# Sequence changes in a minibinder designed against the BUD31 homolog

The starting design is an 89-residue helical minibinder that lies against the eukaryotic protein BUD31 homolog mainly through its fourth helix. All structures and binding effects described here are computed, and none has been checked by experiment.

Target sequence: MSLATKLRRVRKSPPEGWDLIEPTLEQFEAKMREAETEPHEGKRKTEINWPIFRIHHQRSRYVYDMYYKKAEISRELYEFCLTAKFADAALIAKWKKQGYENLCCVKCVNTRDSNFGTACICRVPKSKLDAERVIECVHCGCHGCSG

Starting design: GLSFEEKLEEMVEIIEEYWEEVKKLDDKELKRIYKEFLEAVKKAKSKEEIEEVFEKVFDKVFEMDPNEEVLIVLSLLDLLYYFMAVMFQ

Predicted structure:
């Protein structure tokens, strides 16, 4: 789905400050289209969606940082980005909580069997793992996203 | 490669995994919409039909007044759309 299509569905004009962030959001949408058409040859089944998760995270982090860390966009523009799906509201909500500031995706925090408390290996702090343990998130391929 | 049916099965599994996040929401209408979306994807016979299902669910959720839970579902649907695009490229 293109940036123009997302803007059309929102049925609102972008707020003041849009020109500041539009070029970067366009770059992320272009990367998404490249990932959509990237050949699967030579990839493991888990790797096929890694680029989508990574770009989705990067796009959301950009918007989050512009608002919360840099204070370079207004609340109105930030909320517009969430409504238009230029950033992931669920992921950002997790980032605001202690211990989840670098969470790579929302799927990594719970399992179907919550009684055993197994989250994705990427959630285990490196200090609690043997040095030889390889961390590879099944969703994005990161080497750890815990604090 | 994978057949259409094998790809659809994998797509349905991904949508079911994200149900674990949606079922935690308070909004009963959002949960109903998501379950209808899941069932419609299961019945799809082509990539084009899956795309039509996505467009319908986006239209339904976009017509709701924005709040935190609506934005969460929109974000999940957007991500699922890209997974579908990769799966059925």
């Amino acid at each position: 789905m293109s940036l123009a299509t997302k803007l059309r569905r929102v049925r609102k004009s972008p707020p003041e400050g849009w020109d500041l962030i539009e070029p970067t959001l366009e770059q992320f949408e272009a990367k998404m289209r490249e990932a959509e058409t990237e050949p699967h040859e030579g990839k493991r089944k888990t790797e096929i969606n890694w680029p989508i998760f990574r770009i989705h995270h990067q796009r959301s982090r950009y918007v989050y940082d512009m608002y919360y860390k840099k204070a370079e966009i207004s609340r109105e523009l930030y909320e517009f980005c969430l409504t238009a799906k230029f950033a992931d509201a669920a992921l950002i909500a997790k980032w605001k909580k202690q211990g989840y500031e670098n969470l790579c995706c929302v799927k990594c925090v719970n399992t179907r069997d919550s009684n055993f408390g197994t989250a994705c290996i990427c959630r285990v702090p490196k200090s609690k793992l043997d040095a030889e343990r390889v961390i590879e998130c099944v969703h994005c391929g990161c080497h750890g996203c815990s604090g | 490669g994978l057949s259409f049916e094998e790809k659809l099965e994998e797509m349905v599994e991904i949508i079911e995994e994200y149900w674990e996040e949606v079922k935690k929401l308070d909004d009963k209408e959002l949960k109903r919409i998501y379950k209808e979306f899941l069932e419609a994807v299961k019945k799809a016979k082509s990539k084009e039909e899956i795309e039509e299902v996505f467009e319908k669910v986006f239209d339904k959720v976009f017509e709701m007044d924005p709040n935190e839970e609506v934005l969460i579902v929109l974000s999940l649907l957007d991500l699922l759309y890209y997974f579908m695009a990769v799966m059925f490229q």

Along helix 4, binder Leu71 rests on target Leu82 and Thr83, and binder Asp78 forms salt bridges with target Lys6, Arg59 and Lys85. Further on, binder Tyr82, Phe83 and Val86 gather around target Ile52. Helix 3 contacts target Met1, Arg9 and Lys85, while helix 1 reaches target Lys45 and Lys107.

Each mutant is made from, and compared with, the working design, meaning the best one so far. All changes are in the binder.

## 1. p.Tyr18Thr

The p.Tyr18Thr mutant ranks worse than the starting design. In helix 1, Tyr18 lies against target Lys107, and with threonine the binder has no reliable placement. An aromatic ring can cover the hydrocarbon stem of a lysine, which the short threonine probably cannot reach. The starting design is kept.

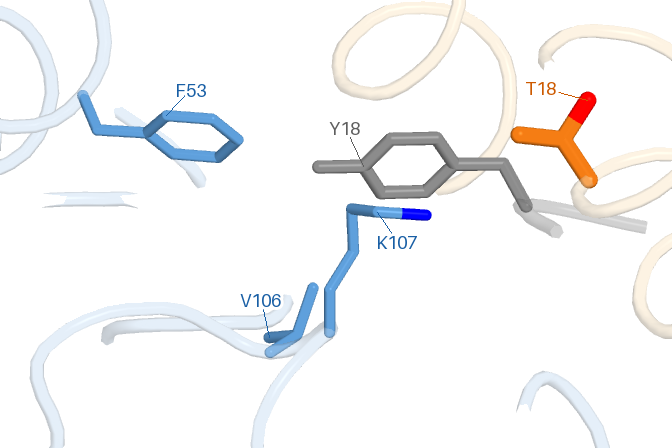
The p.Tyr18Thr site with target Phe53, Val106 and Lys107, showing the old side chain in gray, the new one in orange and target residues in blue. The close-ups each come from a single predicted structure, whose polar contacts are dashed; the description keeps to bonds found in a majority of the models.

## 2. p.Leu74Phe + p.Val86Lys

The combination p.Leu74Phe + p.Val86Lys is predicted to diminish binding. Both sites are in helix 4, where Leu74 touches target Lys85 and Val86 sits against target His40 and Ile52, with a backbone hydrogen bond to His40. The mutant's position on the target is uncertain. Added bulk at either site could be responsible, and neither change is retained.

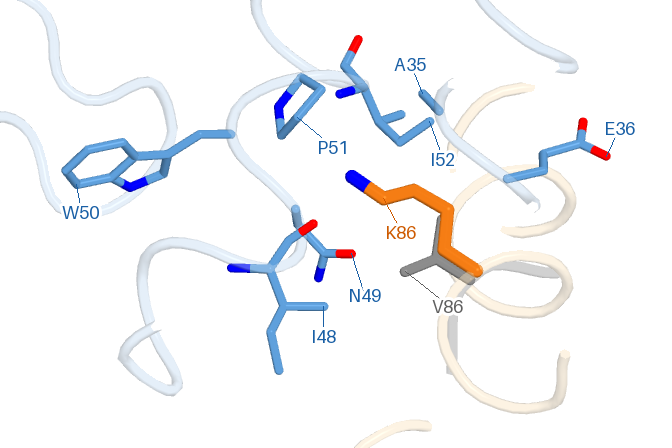
The p.Val86Lys change, laid onto the earlier design's pose, near target Ala35, Glu36, Ile48 and Ile52.

## 3. p.Ile72Lys + p.Ala85Lys

With p.Ile72Lys + p.Ala85Lys, the binder is predicted to bind more tightly. These helix 4 positions keep their partners: residue 72 still touches target Ala90, and residue 85 still touches target Glu36. Lysine can pack through its stem while leaving its charge in water, and a positive charge may be welcome near Glu36, although no salt bridge appears. The contacts do not show which change helps. Both enter the working design.

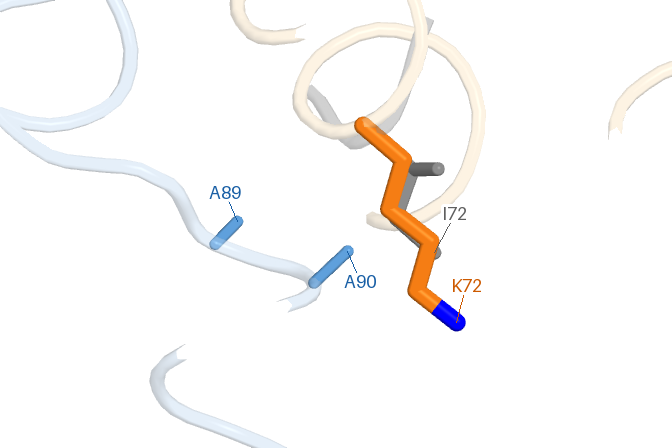
The p.Ile72Lys site beside target Ala89 and Ala90.

## 4. p.Phe58Leu + p.Phe83Leu

The p.Phe58Leu + p.Phe83Leu mutant ranks about level with the working design. In helix 3, Phe58 lies against target Met1, Arg9 and Lys85, which the smaller leucine only grazes. In helix 4, Leu83 preserves the phenylalanine's contacts with target Asn49, Ile52 and Phe53. Binder Leu79 gains contact with target Phe53, while binder Val86 stops packing against target His40. Gains and losses may cancel, and the pair is not adopted.

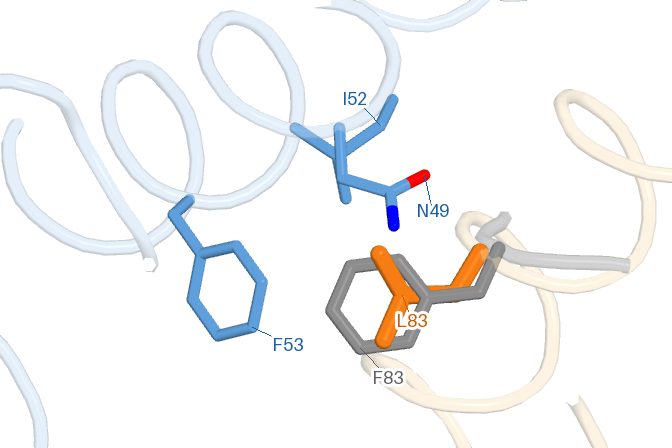
The p.Phe83Leu site with target Asn49, Ile52 and Phe53.

## 5. p.Glu20Gln + p.Leu74Met + p.Val86Lys

For p.Glu20Gln + p.Leu74Met + p.Val86Lys, the predicted effect is negative. Gln20 in helix 1 loses a marginal contact with target Arg112, and Met74 touches target Lys85 as leucine did. Lys86 stays on target Ile52 but gives up His40, instead touching Glu36 and Ile48 and hydrogen bonding to the backbone of Ala35 and Glu38.

The salt bridges also rearrange: binder Glu10 and Glu17 lose theirs to target Lys45 and Lys107, while binder Glu21 and Asp26 form new ones to target Lys107 and Arg112. The new contacts apparently do not make up for the old, and the mutant is dropped.

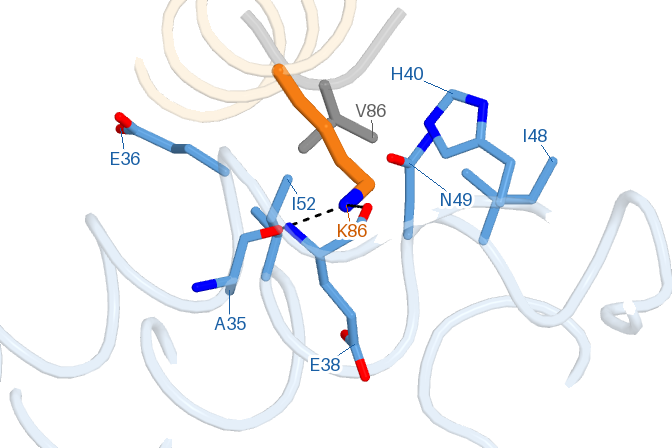
The p.Val86Lys site among target Ala35, Glu36, Glu38, His40, Ile48 and Ile52.

## 6. p.Tyr82Phe + p.Val86Phe

The p.Tyr82Phe + p.Val86Phe mutant ranks far worse. Tyr82 hydrogen bonds to target Glu29 and the Met1 backbone, and its ring lies against target Met32, Glu36 and Ile52. Phenylalanine keeps the ring but lacks the hydroxyl, and at position 86 it may crowd the space beside target His40 and Ile52. No dependable binding arrangement emerges, so the two effects cannot be separated. The working design stands.

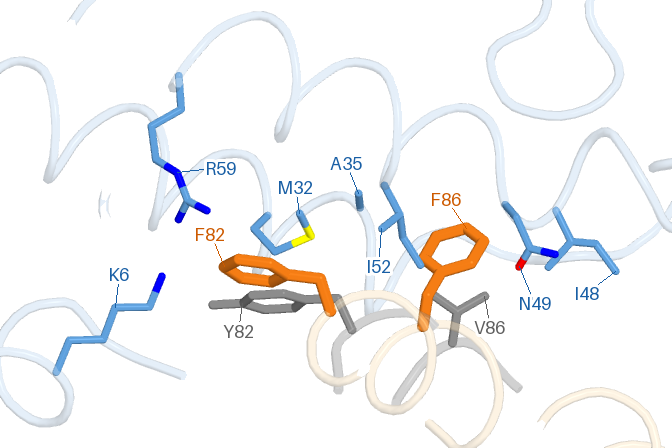
The p.Tyr82Phe + p.Val86Phe sites with target Met32, Ala35, Ile48, Asn49 and Ile52.

## 7. p.Leu74Asp + p.Lys85His

Together, p.Leu74Asp + p.Lys85His are predicted to diminish binding sharply. Binder Leu74 had rested on target Lys85, and binder Lys85 on target Glu36, but the mutant cannot be placed with confidence. Aspartate removes hydrophobic surface and favors helices less than leucine does, while histidine is shorter than lysine and mostly uncharged. Either could contribute, and both are discarded.

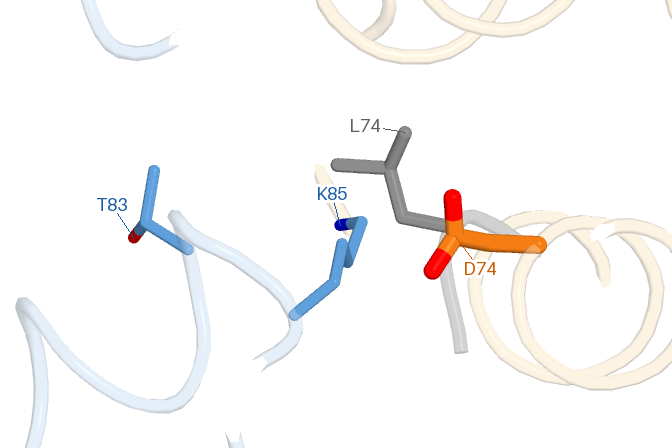
The p.Leu74Asp site beside target Thr83 and Lys85.

## 8. p.Glu20Asp + p.Tyr82Phe

The p.Glu20Asp + p.Tyr82Phe mutant is predicted to bind much more weakly, and its pose is unresolved. Since Glu20 only brushes target Arg112, the likelier cause is loss of the Tyr82 hydroxyl that bonds to target Glu29 and Met1. This agrees with mutant 6, although neither tests p.Tyr82Phe alone. The working design is unchanged.

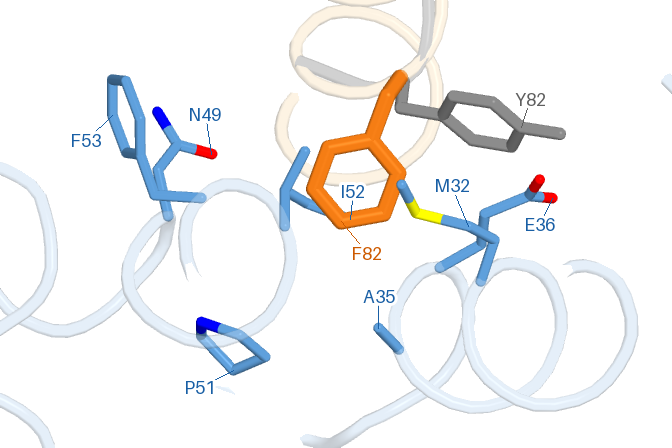
The p.Tyr82Phe change, laid onto the earlier design's pose, near target Met32, Glu36, Ile52 and Phe53.

## 9. p.Glu55Asp + p.Phe62Leu + p.Leu71Phe

The set p.Glu55Asp + p.Phe62Leu + p.Leu71Phe is predicted to boost binding substantially. In helix 3, Glu55 hardly reached target Arg9, whereas Asp55 forms a salt bridge and a backbone hydrogen bond with it. Leu62 keeps Arg9 and trades target Lys85 for Thr83. In helix 4, Phe71 retains target Leu82 and Thr83 and extends to Glu79.

Binder Leu74 also gains contact with target Thr83, and binder Ser75 hydrogen bonds to target Asp88. A better charge pair and closer packing around Thr83 plausibly share the benefit, but no single change can be credited. All three are carried forward.

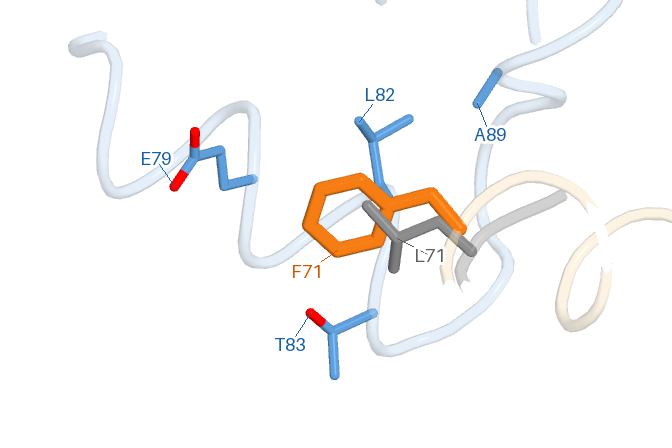
The p.Leu71Phe site with target Glu79, Leu82, Thr83 and Ala89.

## 10. p.Glu17Arg + p.Leu74Ile + p.Tyr82Glu

The predicted effect of p.Glu17Arg + p.Leu74Ile + p.Tyr82Glu is strongly negative, with no trustworthy pose. Arg17 puts a positive charge where glutamate paired with target Lys107. Ile74 alters the shape that fitted target Thr83 and Lys85. Glu82 removes the aromatic ring and would bring an acid near target Glu29 and Glu36. Any of these could be costly, and none is kept.

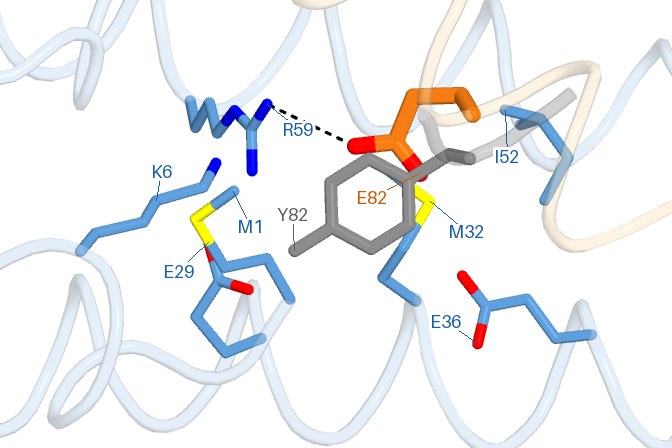
The p.Tyr82Glu site with target Met1, Glu29, Met32, Glu36 and Ile52.

## 11. p.Glu68Ala + p.Phe71Asn + p.Leu74Pro

The p.Glu68Ala + p.Phe71Asn + p.Leu74Pro mutant ranks much worse and has no well-defined position on the target. Glu68 had only a glancing contact with target Ala93, but Phe71 and Leu74 together covered target Thr83 and its neighbors. Asparagine is small and polar, and proline lacks the backbone NH needed within a helix. Lost packing and a distorted helix 4 are both plausible causes. The mutant is set aside.

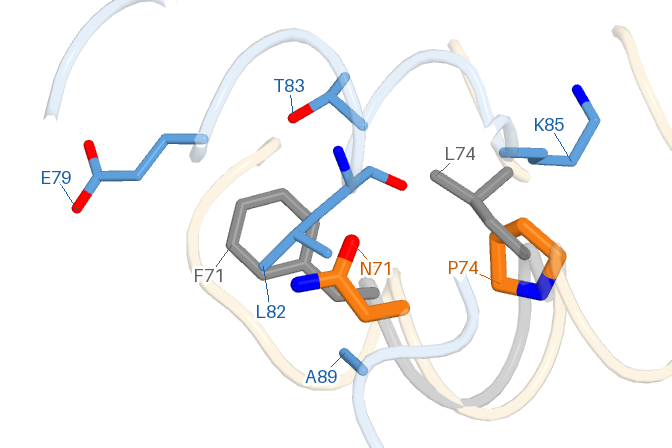
The p.Phe71Asn + p.Leu74Pro sites facing target Glu79, Leu82, Thr83 and Lys85.

## 12. p.Val86Leu

On its own, p.Val86Leu is predicted to make the binder hold far more weakly. Valine sits against target His40 and Ile52, whereas the leucine mutant yields no convincing complex. Both residues are hydrophobic, so the result suggests that size and branching matter here. Val86 stays.

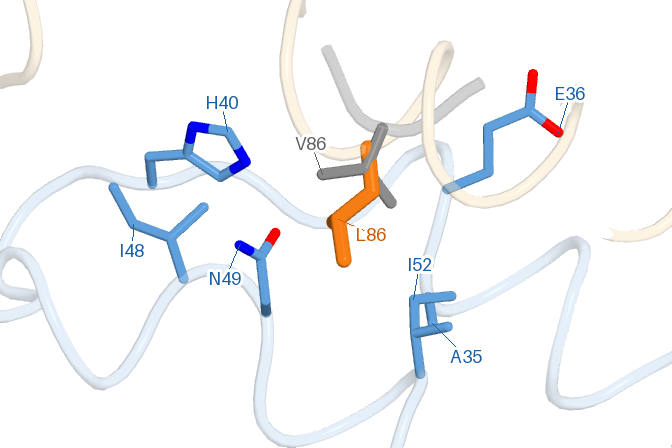
The p.Val86Leu site among target Ala35, Glu36, His40, Ile48 and Ile52.

## 13. p.Lys24Thr + p.Leu62Tyr + p.Lys72Leu

Combining p.Lys24Thr + p.Leu62Tyr + p.Lys72Leu gives a design that ranks far worse. Thr24 in helix 1 loses a faint contact with target Asp113, and Leu72 keeps target Ala90 but not Ala89. Tyr62 keeps target Arg9 and leaves Thr83 for Met1, Ala84 and Lys85, hydrogen bonding to the Ala84 backbone.

Binder Phe71 and Leu74 also lose target Thr83, and Phe71 exchanges target Glu79 for Ala89. The packing around Thr83 seen in mutant 9 thus comes apart. This may explain the decline despite new polar contacts, including one from binder Asp78 to target His56. The changes are not retained.

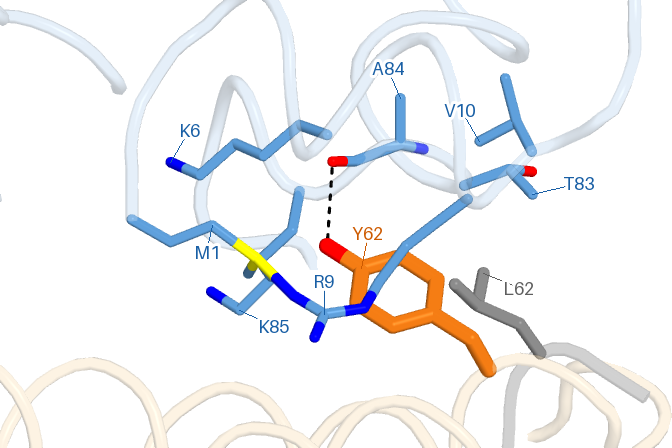
The p.Leu62Tyr site with target Met1, Arg9, Thr83, Ala84 and Lys85.

## 14. p.Val86Asp

The single change p.Val86Asp has a large negative predicted effect and leaves the binder's placement in doubt. Aspartate is close to valine in size, but would put a charge against target Ile52 and near target Glu36. Together with the leucine result, this suggests that the site favors a side chain both compact and nonpolar. Valine is again kept.

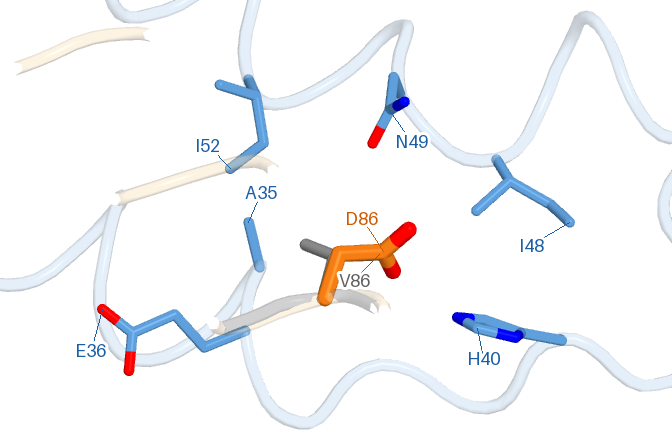
The p.Val86Asp change, laid onto the earlier design's pose, near target Glu36, His40, Ile48 and Ile52.

## 15. p.Phe83Ile + p.Lys85Phe

The p.Phe83Ile + p.Lys85Phe mutant is predicted to bind far more weakly. Ile83 keeps target Asn49 but loses Ile52 and Phe53, and binder Phe85 makes no stable contact where lysine touched target Glu36. The binder shifts, with its Leu62 leaving target Thr83 and its Leu79 meeting target Phe53. Isoleucine branches close to the backbone and may fit poorly, but position 85 could be equally responsible. Neither change goes forward.

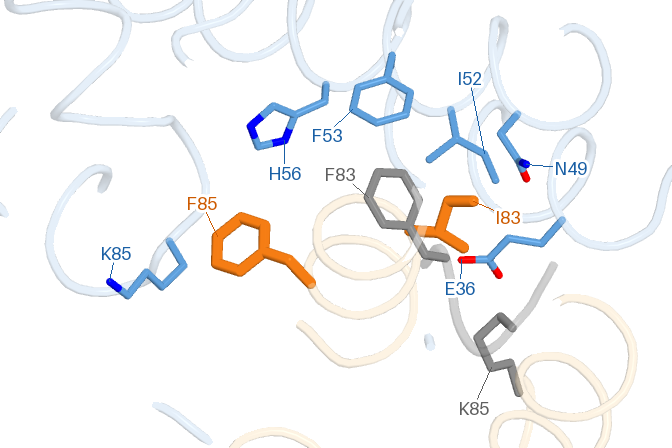
The p.Phe83Ile + p.Lys85Phe sites with target Glu36, Asn49, Ile52 and Phe53.

## 16. p.Phe83Leu

Taken alone, p.Phe83Leu ranks better. Leucine retains the contacts with target Asn49, Ile52 and Phe53, and binder Leu79 again gains Phe53. Unlike isoleucine in mutant 15, leucine appears to reach across this patch, perhaps leaving more room for Leu79 than phenylalanine does. The accompanying p.Phe58Leu may have masked this benefit in mutant 4, although the working design has since changed. Leu83 is adopted.

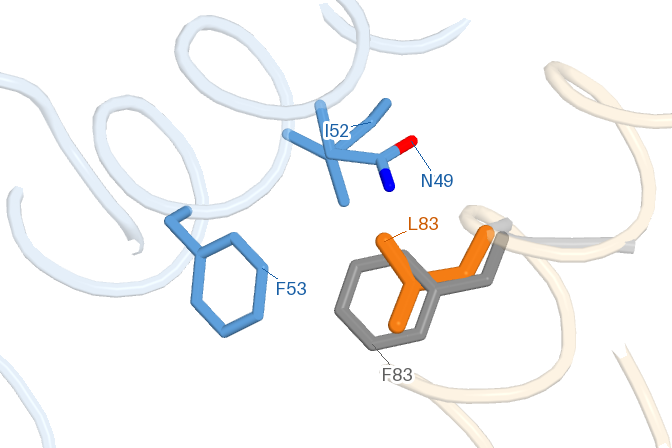
The p.Phe83Leu site facing target Asn49, Ile52 and Phe53.

## 17. p.Glu10Asn

With p.Glu10Asn, predicted binding is essentially unchanged. The helix 1 salt bridge from Glu10 to target Lys45 disappears, asparagine finds no lasting partner, and binder Gln89 stops packing against target Glu36. The bridge evidently adds little, as is common for charge pairs exposed to water. Glu10 remains.

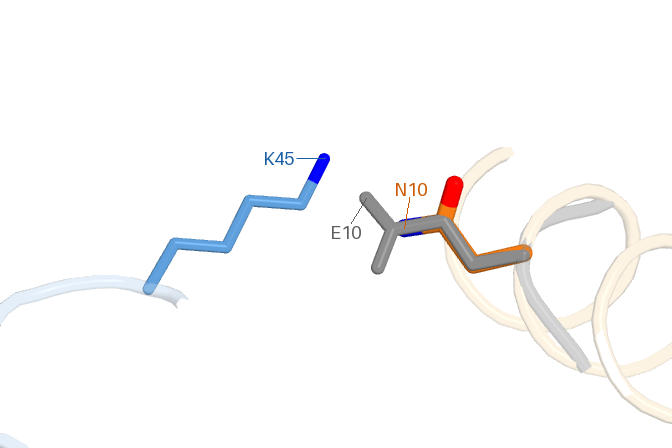
The p.Glu10Asn site beside target Lys45.

## The final design

The best design is mutant 16, which carries p.Glu55Asp + p.Phe62Leu + p.Leu71Phe + p.Ile72Lys + p.Phe83Leu + p.Ala85Lys. It ranks far better than the starting design, and its interface is predicted with confidence.

Final sequence: GLSFEEKLEEMVEIIEEYWEEVKKLDDKELKRIYKEFLEAVKKAKSKEEIEEVFDKVFDKVLEMDPNEEVFKVLSLLDLLYYLMKVMFQ

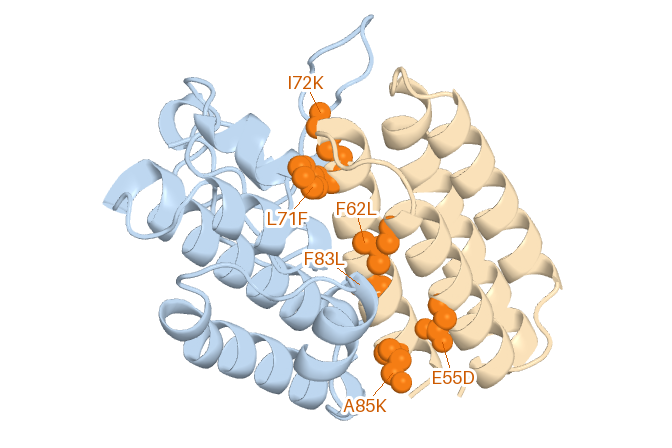
The whole final complex, with the target in pale blue, the binder in pale orange and side chains that differ from the start as orange spheres.

## What the predictions favor against this target

Helix 4 carries most of the interface. Around target Ile52, the predictions favor a compact, nonpolar valine at binder position 86 and leucine at 83, with binder Leu79 alongside on target Phe53. They also favor binder Tyr82, whose ring packs while its hydroxyl bonds to target Glu29 and Met1, although it was only replaced alongside other changes.

Around target Thr83, the preferred arrangement is a hydrophobic cluster of binder Leu62, Phe71 and Leu74, with binder Phe58 nearby on target Met1, Arg9 and Lys85. The target's basic residues are met by acids: binder Asp55 and Asp59 pair with Arg9, and binder Asp78, which was never varied, pairs with Lys6 and Arg59. Lysines at binder positions 72 and 85 are favored as a pair. On helix 1, Tyr18 against target Lys107 appears to matter, whereas the Glu10 salt bridge seems dispensable.

The predictions argue against larger or charged residues at binder position 86 and against threonine at 18. Less directly, they discourage removing the Tyr82 hydroxyl, placing proline within helix 4, and any combination that pulls the binder away from target Thr83, even when it adds contacts elsewhere.